A binder for this site had to cover a mixed surface. On the target, a type II toxin-antitoxin system HicB family antitoxin from Bacteroidota, strands and helices presented tyrosines and valines among acidic and basic side chains. The problem was to bury the greasy parts without stranding polar groups away from water or a partner.

Target sequence: MKSAHILNGDWKEGRSSIKTTLSIIVFEEDENYVMYCPALDLSGYGKDENEAYESFKVVLDEYFRYTTNKDTLKIDLKSLGWHVPKSKQKKASPPSMQHLLSTNDNFCRIFNDHAYKKIDKSFDIPALA

Starting design, a 67-residue minibinder: MDIDKMTADELKEKLKELKEEAAENPESDGEEEYIAIRMQLRAFHIGEAELGKEIYKFFKELVKRRR

Computed backbone of the complex, before any changes:
Amino acid sequence: MKSAHILNGDWKEGRSSIKTTLSIIVFEEDENYVMYCPALDLSGYGKDENEAYESFKVVLDEYFRYTTNKDTLKIDLKSLGWHVPKSKQKKASPPSMQHLLSTNDNFCRIFNDHAYKKIDKSFDIPALA
Amino acid sequence: MDIDKMTADELKEKLKELKEEAAENPESDGEEEYIAIRMQLRAFHIGEAELGKEIYKFFKELVKRRR
Repeated sequence: MKSAHILNGDWKEGRSSIKTTLSIIVFEEDENYVMYCPALDLSGYGKDENEAYESFKVVLDEYFRYTTNKDTLKIDLKSLGWHVPKSKQKKASPPSMQHLLSTNDNFCRIFNDHAYKKIDKSFDIPALA
Repeated sequence: MDIDKMTADELKEKLKELKEEAAENPESDGEEEYIAIRMQLRAFHIGEAELGKEIYKFFKELVKRRR
């Protein structure tokens, strides 16, 4: 019935996506750059900012691939504080930074303990509805 | 045990187990990659940057091999 090996396909193939803007916290730790996304609780590492961002994109892609394949993305986003509407006509929205500071101890530690910069980036995420 | 509560020693043991599981299971459903993502984040959050880099290297090897 299946026509090909599909285990390593791009999660975007055959699936709608929407764009959303997420905050990325960029800081140094032990001679590495870290890119941390508190809304998804994901990070990438590199020896410079560009490498860290490329690493983060690989992490992000694998996260979406796994969670869409297992149909756990919606549940996971809700646990992270996302608003996930019941209607397929509405898009999910990430939690605010203020909400994350109060609920995510790991983010609170990074926010308070590191010299960091914050960048906002647009990402494609799977349509949830 | 919840990965988000593991100690450095528990993460090291889990990484060993994960490497064995990945070697025994050539089919990819992405579970080992996902677990590695969570482990590297945890290692980072407890200040174990070298362990986090080790876990990330394993993750990248899995992604490369299975893609």

All structures and binding effects described here were computed, and none was measured. Each variant was made from the running best and compared with it, and every swap was in the binder.

## Variant 1: position 41

The swap was leucine 41 to phenylalanine, in helix 2, where the leucine packed on target Tyr36 and Asp41. Predicted binding was weaker. The ring kept both contacts and reached target Asn106, but binder Arg38 lost its salt bridge and hydrogen bond to Asp41. The extra bulk probably disturbed that polar pairing.

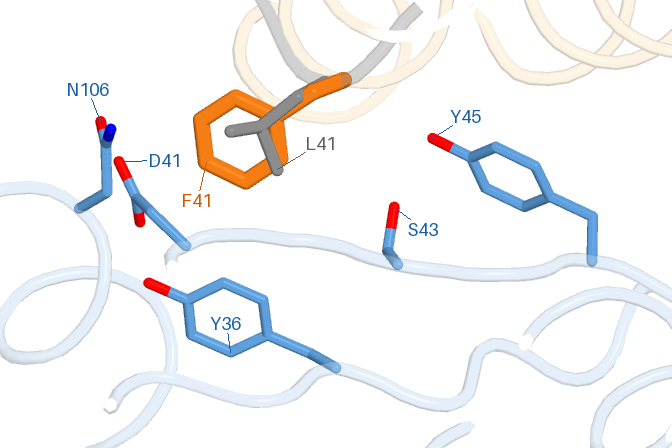
Leucine 41 to phenylalanine beside target Tyr36, Asp41 and Asn106, with the old side chain gray, the new one orange and target residues blue. In every panel, a dashed line is a polar contact in that particular model; the text counts only contacts that most of the models share.

## Variant 2: position 30

Glycine 30, a loop residue that only grazed target Tyr66, was changed to glutamate. The predicted effect was negative. Glu30 formed a salt bridge with target Arg65 and a hydrogen bond with Asn69, while binder Asp29 lost its salt bridge to target Lys70. The loop may have needed glycine's flexibility more than new contacts.

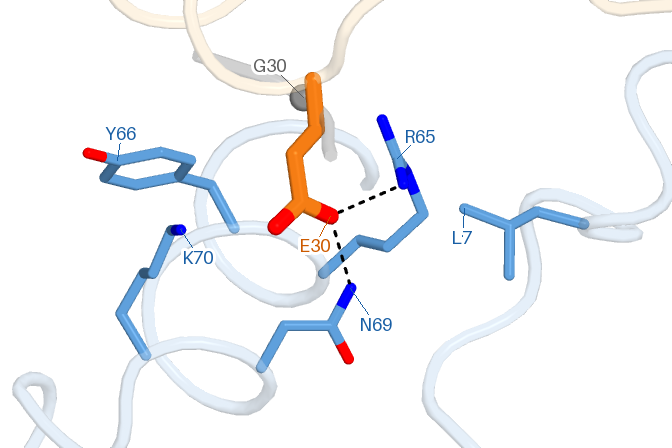
Glycine 30 to glutamate, with target Arg65, Tyr66, Asn69 and Lys70.

## Variant 3: positions 44 and 59

Two swaps came together: phenylalanine 44 to methionine and phenylalanine 59 to leucine. The first ring, in helix 2, lay on target Val34 and Tyr45; the second, in helix 3, lay on Val58, Val59 and Glu62. The pair was predicted to destabilize the complex greatly. No reliable pose emerged. Both replacements were hydrophobic, so ring shape probably mattered at one or both positions.

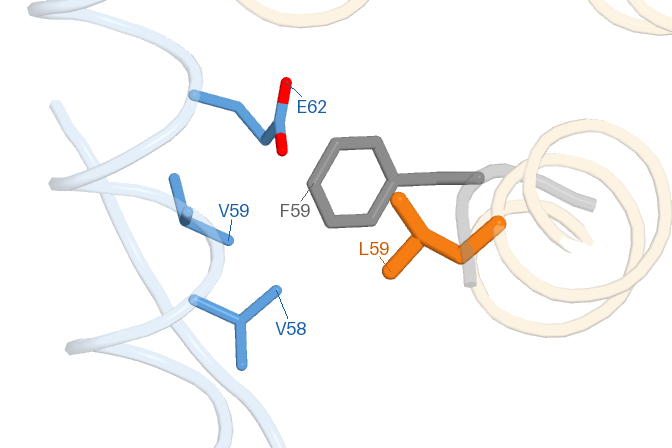
Phenylalanine 59 to leucine, overlaid on the earlier pose, with target Val58, Val59 and Glu62.

## Variant 4: positions 45 and 56

This variant combined histidine 45 to glutamate with tyrosine 56 to aspartate. His45, in helix 2, touched target Tyr36 and hydrogen-bonded to Asn106 and Arg109. Tyr56, in helix 3, packed on target Tyr45 and hydrogen-bonded to Ser55. The swaps were expected to hurt binding. The binder took a different pose, with neither acid in steady contact. Burying either carboxylate may have been too costly.

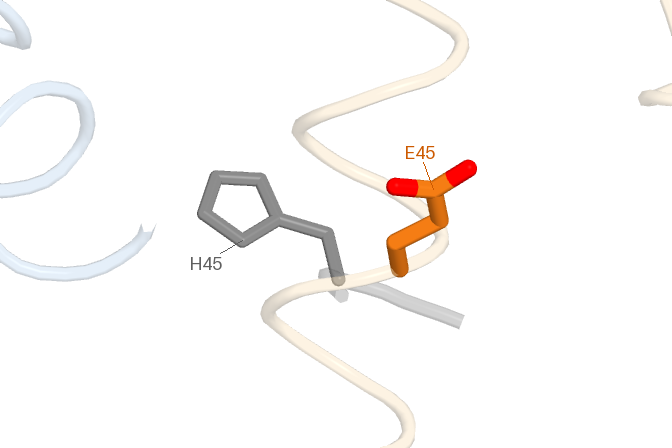
Histidine 45 to glutamate, with the old binder overlaid on the new pose and no target residue near enough to draw.

## Variant 5: positions 34 and 44

In helix 2, tyrosine 34 to valine accompanied phenylalanine 44 to lysine. Tyr34 had rested on target Tyr63 and Tyr66, and Phe44 on Val34 and Tyr45. Predicted binding was far weaker, and the binder could not be placed with confidence. Lost aromatic packing or a charge on a greasy patch could explain this.

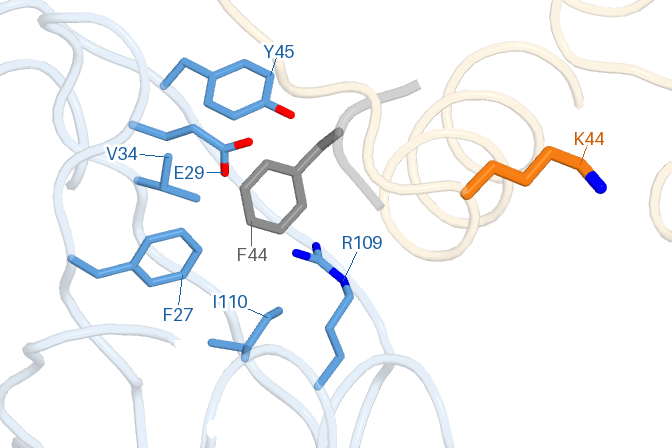
Phenylalanine 44 to lysine, overlaid on the earlier pose, with target Phe27, Val34, Tyr45 and Ile110.

## Variant 6: positions 31 and 44

The swaps were glutamate 31 to aspartate and phenylalanine 44 to asparagine. Glu31, early in helix 2, leaned on target Tyr66, while Phe44 covered Val34 and Tyr45. Together they were predicted to impair binding severely, leaving no dependable pose. Removal of Phe44 was common to three large losses, which made it the likely cause, although it was never changed alone.

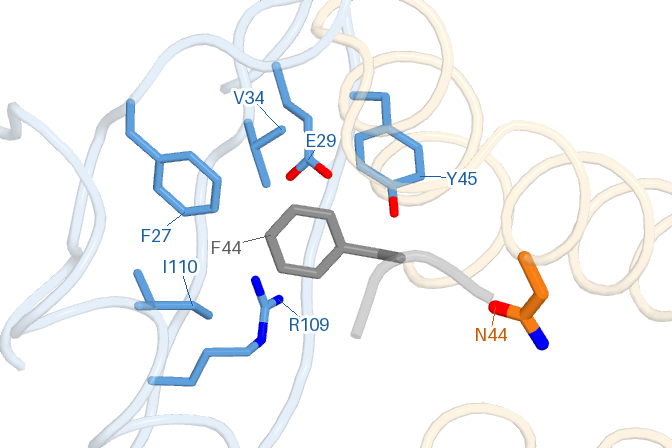
Phenylalanine 44 to asparagine, overlaid on the earlier pose, with target Phe27, Val34, Tyr45 and Ile110.

## Variant 7: position 59

Phenylalanine 59 to tyrosine added a hydroxyl to the ring lying on target Val58, Val59 and Glu62. The predicted effect was strongly negative. No convincing pose remained, perhaps because the hydroxyl found neither room nor a partner near the valines.

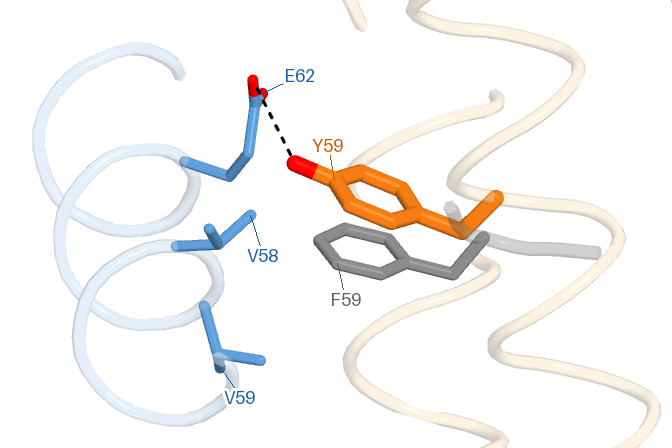
Phenylalanine 59 to tyrosine, with target Val58, Val59 and Glu62.

## Variant 8: position 52

Glycine 52 to methionine altered a helix 3 residue that just brushed target Tyr45. This was expected to hurt binding badly, and the complex had no trustworthy pose. Glycine probably let the helix approach the target strand, so few contacts need not have meant spare room.

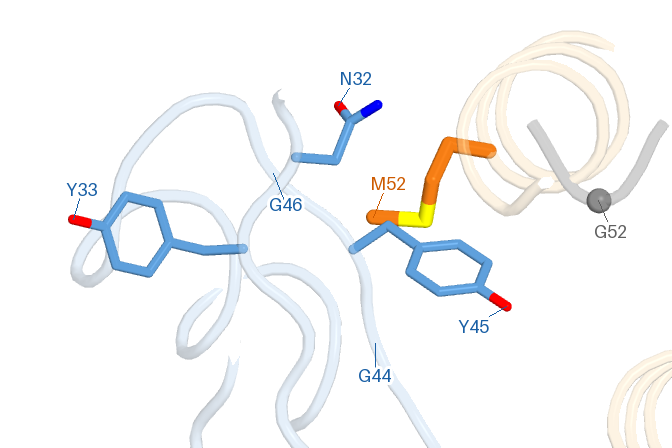
Glycine 52 to methionine, overlaid on the earlier pose, with target Gly44, Tyr45 and Gly46.

## Variant 9: positions 29 and 31

Aspartate 29 to glutamate was paired with glutamate 31 to tryptophan. The loop residue Asp29 formed a salt bridge with target Lys70, and Glu31 touched Tyr66. Predicted binding became much weaker, with no settled pose. The longer acid may have misplaced the bridge, or the indole may have crowded Tyr66.

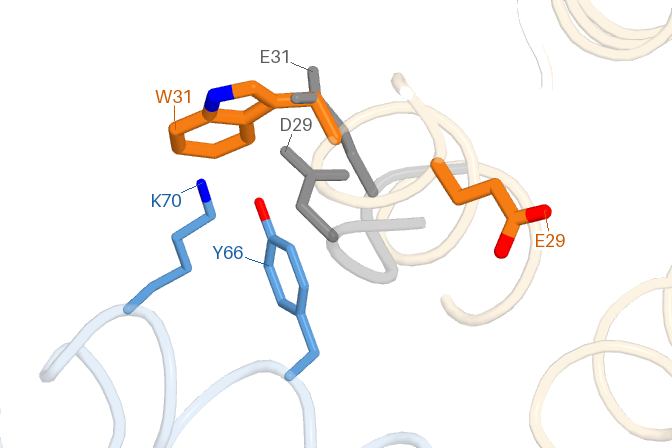
Aspartate 29 to glutamate and glutamate 31 to tryptophan, overlaid on the earlier pose, with target Tyr66 and Lys70.

## Variant 10: position 45

Histidine 45 to glutamine replaced the residue touching target Tyr36, Asn106 and Arg109. The swap was predicted to destabilize the complex sharply. No reliable pose was found. Glutamine can also form hydrogen bonds, so histidine's flat, rigid ring may have been what mattered.

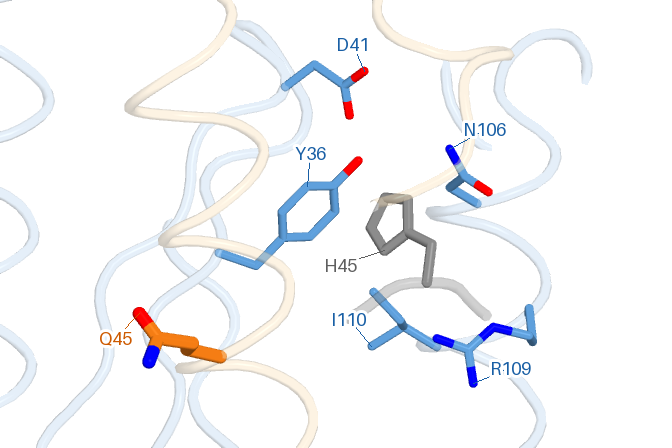
Histidine 45 to glutamine, overlaid on the earlier pose, with target Tyr36, Asn106 and Arg109.

## Variant 11: position 56

Tyrosine 56 to serine removed a ring that packed on target Tyr45 and whose hydroxyl could reach Ser55. Predicted binding was stronger, and this variant became the running best. Ser56 still touched Tyr45, binder Gln40 now packed there too, and binder Phe44 shifted from Tyr45 to target Tyr36. The smaller residue probably let the helices settle more favorably while retaining a hydroxyl.

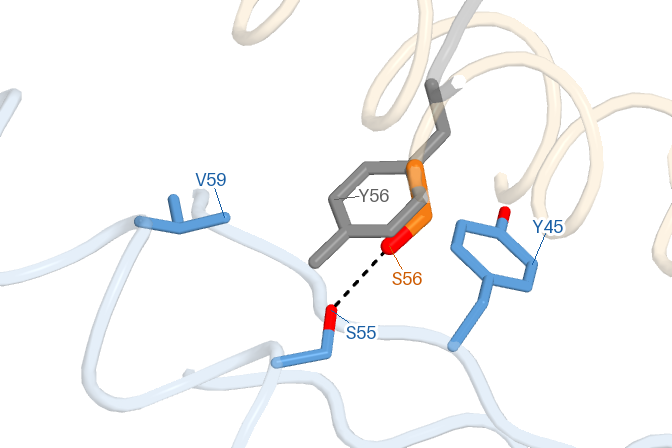
Tyrosine 56 to serine, with target Tyr45, Ser55 and Val59.

## Variant 12: position 40

The swap was glutamine 40 to threonine, in helix 2. Gln40 hydrogen-bonded to the backbone of target Ser43 and packed on Tyr45. This was predicted to impair binding. Thr40 made no lasting contact, and binder Phe44 and His45 both left target Tyr36. Threonine was probably too short, and its β-branch suits helices poorly.

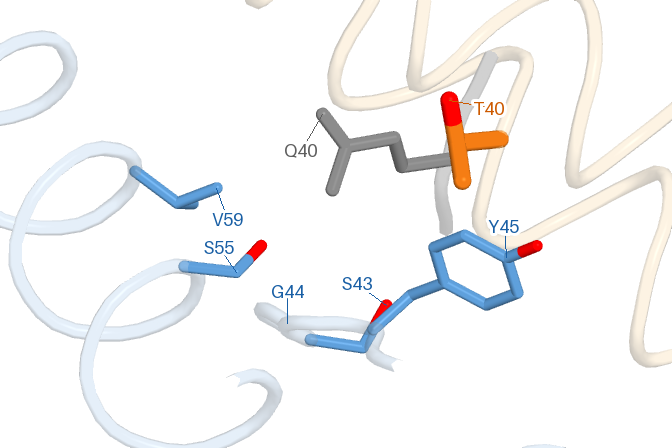
Glutamine 40 to threonine, with target Ser43, Gly44 and Tyr45.

## Variant 13: positions 40 and 67

Glutamine 40 to threonine recurred, now with arginine 67 to asparagine. Gln40 engaged target Ser43 and Tyr45, and the terminal Arg67 formed salt bridges with Asp61 and Glu62. The predicted effect was negative. Thr40 only grazed Ser43, and Asn67 only grazed target Arg65. Since threonine alone had a similar effect, the cost of the lost bridges was unclear.

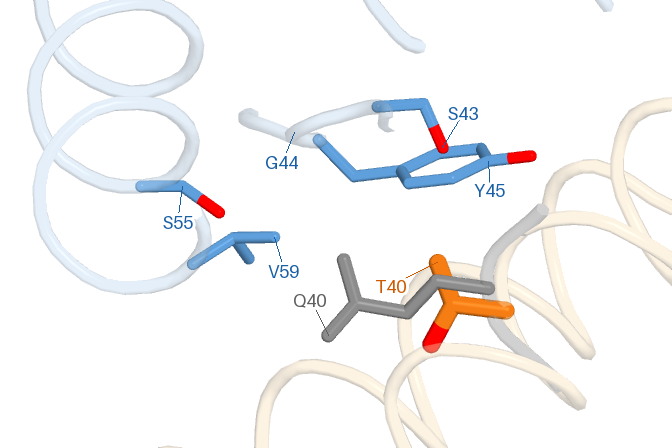
Glutamine 40 to threonine in the double variant, with target Ser43, Gly44 and Tyr45.

## Variant 14: positions 37 and 49

Isoleucine 37 to phenylalanine came with alanine 49 to leucine. Ile37, in helix 2, packed on target Val59 and Glu62, and Ala49, in helix 3, on Glu29. The pair was expected to hurt binding. Phe37 touched target Leu42, Val59 and Tyr63, and Leu49 spread over Phe27, Glu29, Asn32 and Val34, but binder Asp29 lost its bridge to Lys70. The added bulk may have shifted the binder; broader packing did not ensure a better fit.

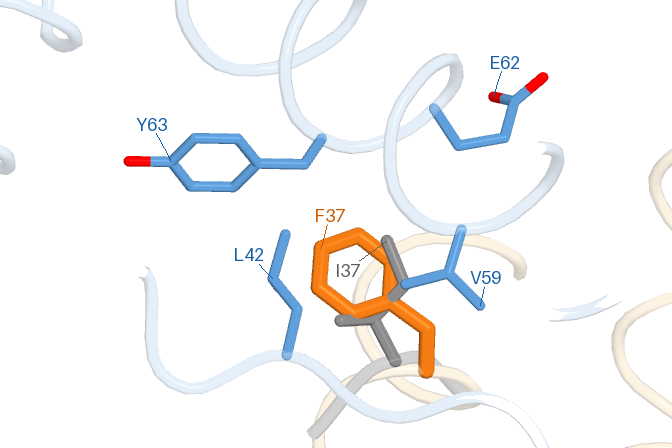
Isoleucine 37 to phenylalanine, with target Leu42, Val59, Glu62 and Tyr63.

## Variant 15: positions 50 and 56

In helix 3, glutamate 50 to glutamine joined serine 56 to valine. Glu50 hydrogen-bonded to target Asn32, and Ser56 touched Tyr45. Predicted binding was far weaker, and no pose could be trusted. Valine's branch and missing hydroxyl were plausible causes, though the swaps were not separated.

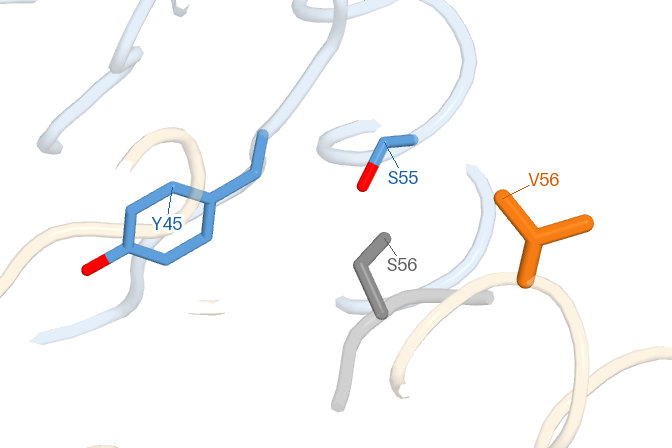
Serine 56 to valine, overlaid on the earlier pose, with target Tyr45 and Ser55.

## Variant 16: positions 40 and 50

Glutamine 40 to leucine was combined with glutamate 50 to lysine. Gln40 contacted target Ser43 and Tyr45, and Glu50 hydrogen-bonded to Asn32. The swaps were predicted to improve binding, and both entered the running best. Leu40 packed on Tyr45 and showed backbone hydrogen bonds with Ser43 and Tyr45, while Lys50 scarcely touched Asn32. Binder Phe44 and His45 gained contacts with target Asn106. Leucine may have supplied the reach that threonine lacked, or lysine may have suited the nearby target acids; neither was tested alone.

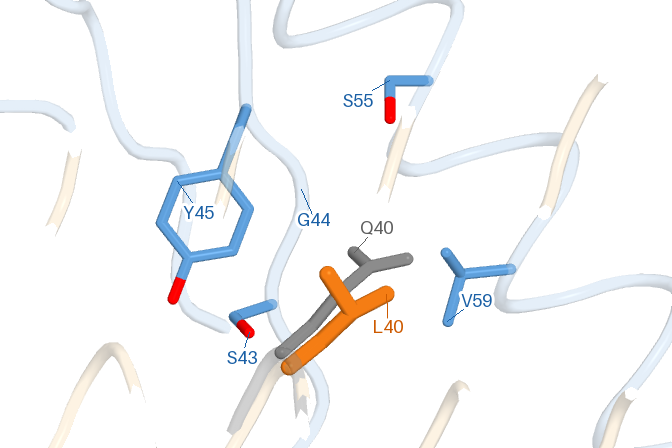
Glutamine 40 to leucine, with target Ser43, Gly44 and Tyr45.

## Variant 17: position 56

The swap was serine 56 to lysine. In the running best, Ser56 touched target Tyr45 and hydrogen-bonded to Ser55. The predicted effect was strongly negative, with no credible pose. Since the large tyrosine had been tolerated here, a buried charge or a missing hydroxyl was a likelier cause than size alone.

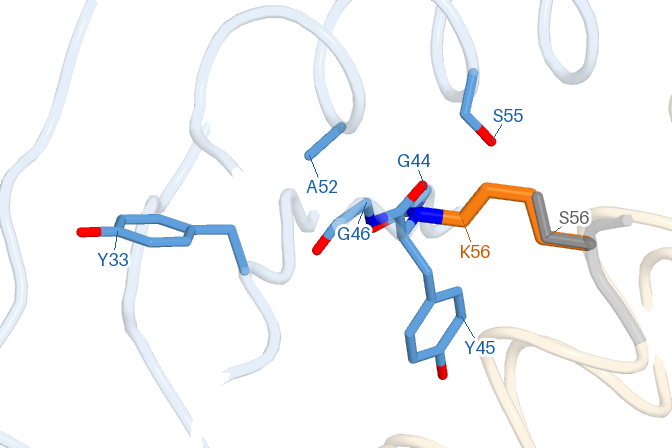
Serine 56 to lysine, overlaid on the earlier pose, with target Tyr45, Ala52 and Ser55.

## What the predictions favored

The best design was variant 16, carrying tyrosine 56 to serine, glutamine 40 to leucine and glutamate 50 to lysine. Its interface was confidently modelled, and its predicted binding was far stronger than that of the starting design.

Final design: MDIDKMTADELKEKLKELKEEAAENPESDGEEEYIAIRMLLRAFHIGEAKLGKEISKFFKELVKRRR

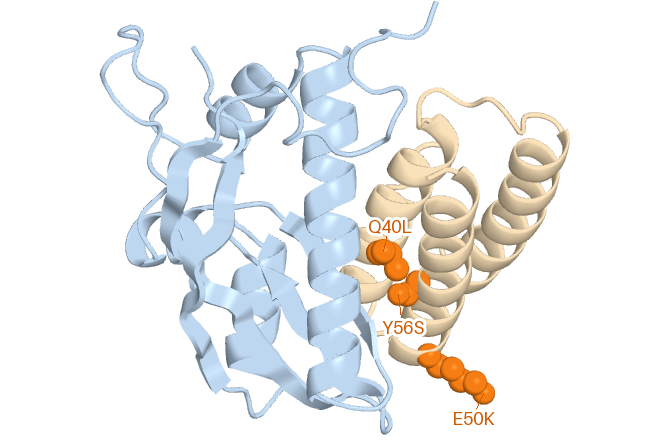
The final complex, with the target pale blue, the binder pale orange and the changed side chains as orange spheres.

The predictions favored a hydrophobic core on binder helices 2 and 3. Phe44 covered target Phe27, Val34, Tyr36 and Ile110, Phe59 lay on Val58 and Val59, and Tyr34 and Ile37 met the helix bearing Tyr63. Along the target's Ser43 to Tyr45 strand, the best combination was leucine at binder position 40, glycine at 52 and serine at 56, whose hydroxyl reached Ser55. Around this core, the predictions favored binder His45 against target Asn106, Leu41 against Asp41, and Gly30 beside an Asp29 paired with Lys70.

They disfavored added bulk at binder positions 41 and 52, threonine at 40, glutamine at 45, lysine at 56 and a hydroxyl on the ring at 59. Every variant lacking Phe44 also fared much worse, though always alongside a second swap.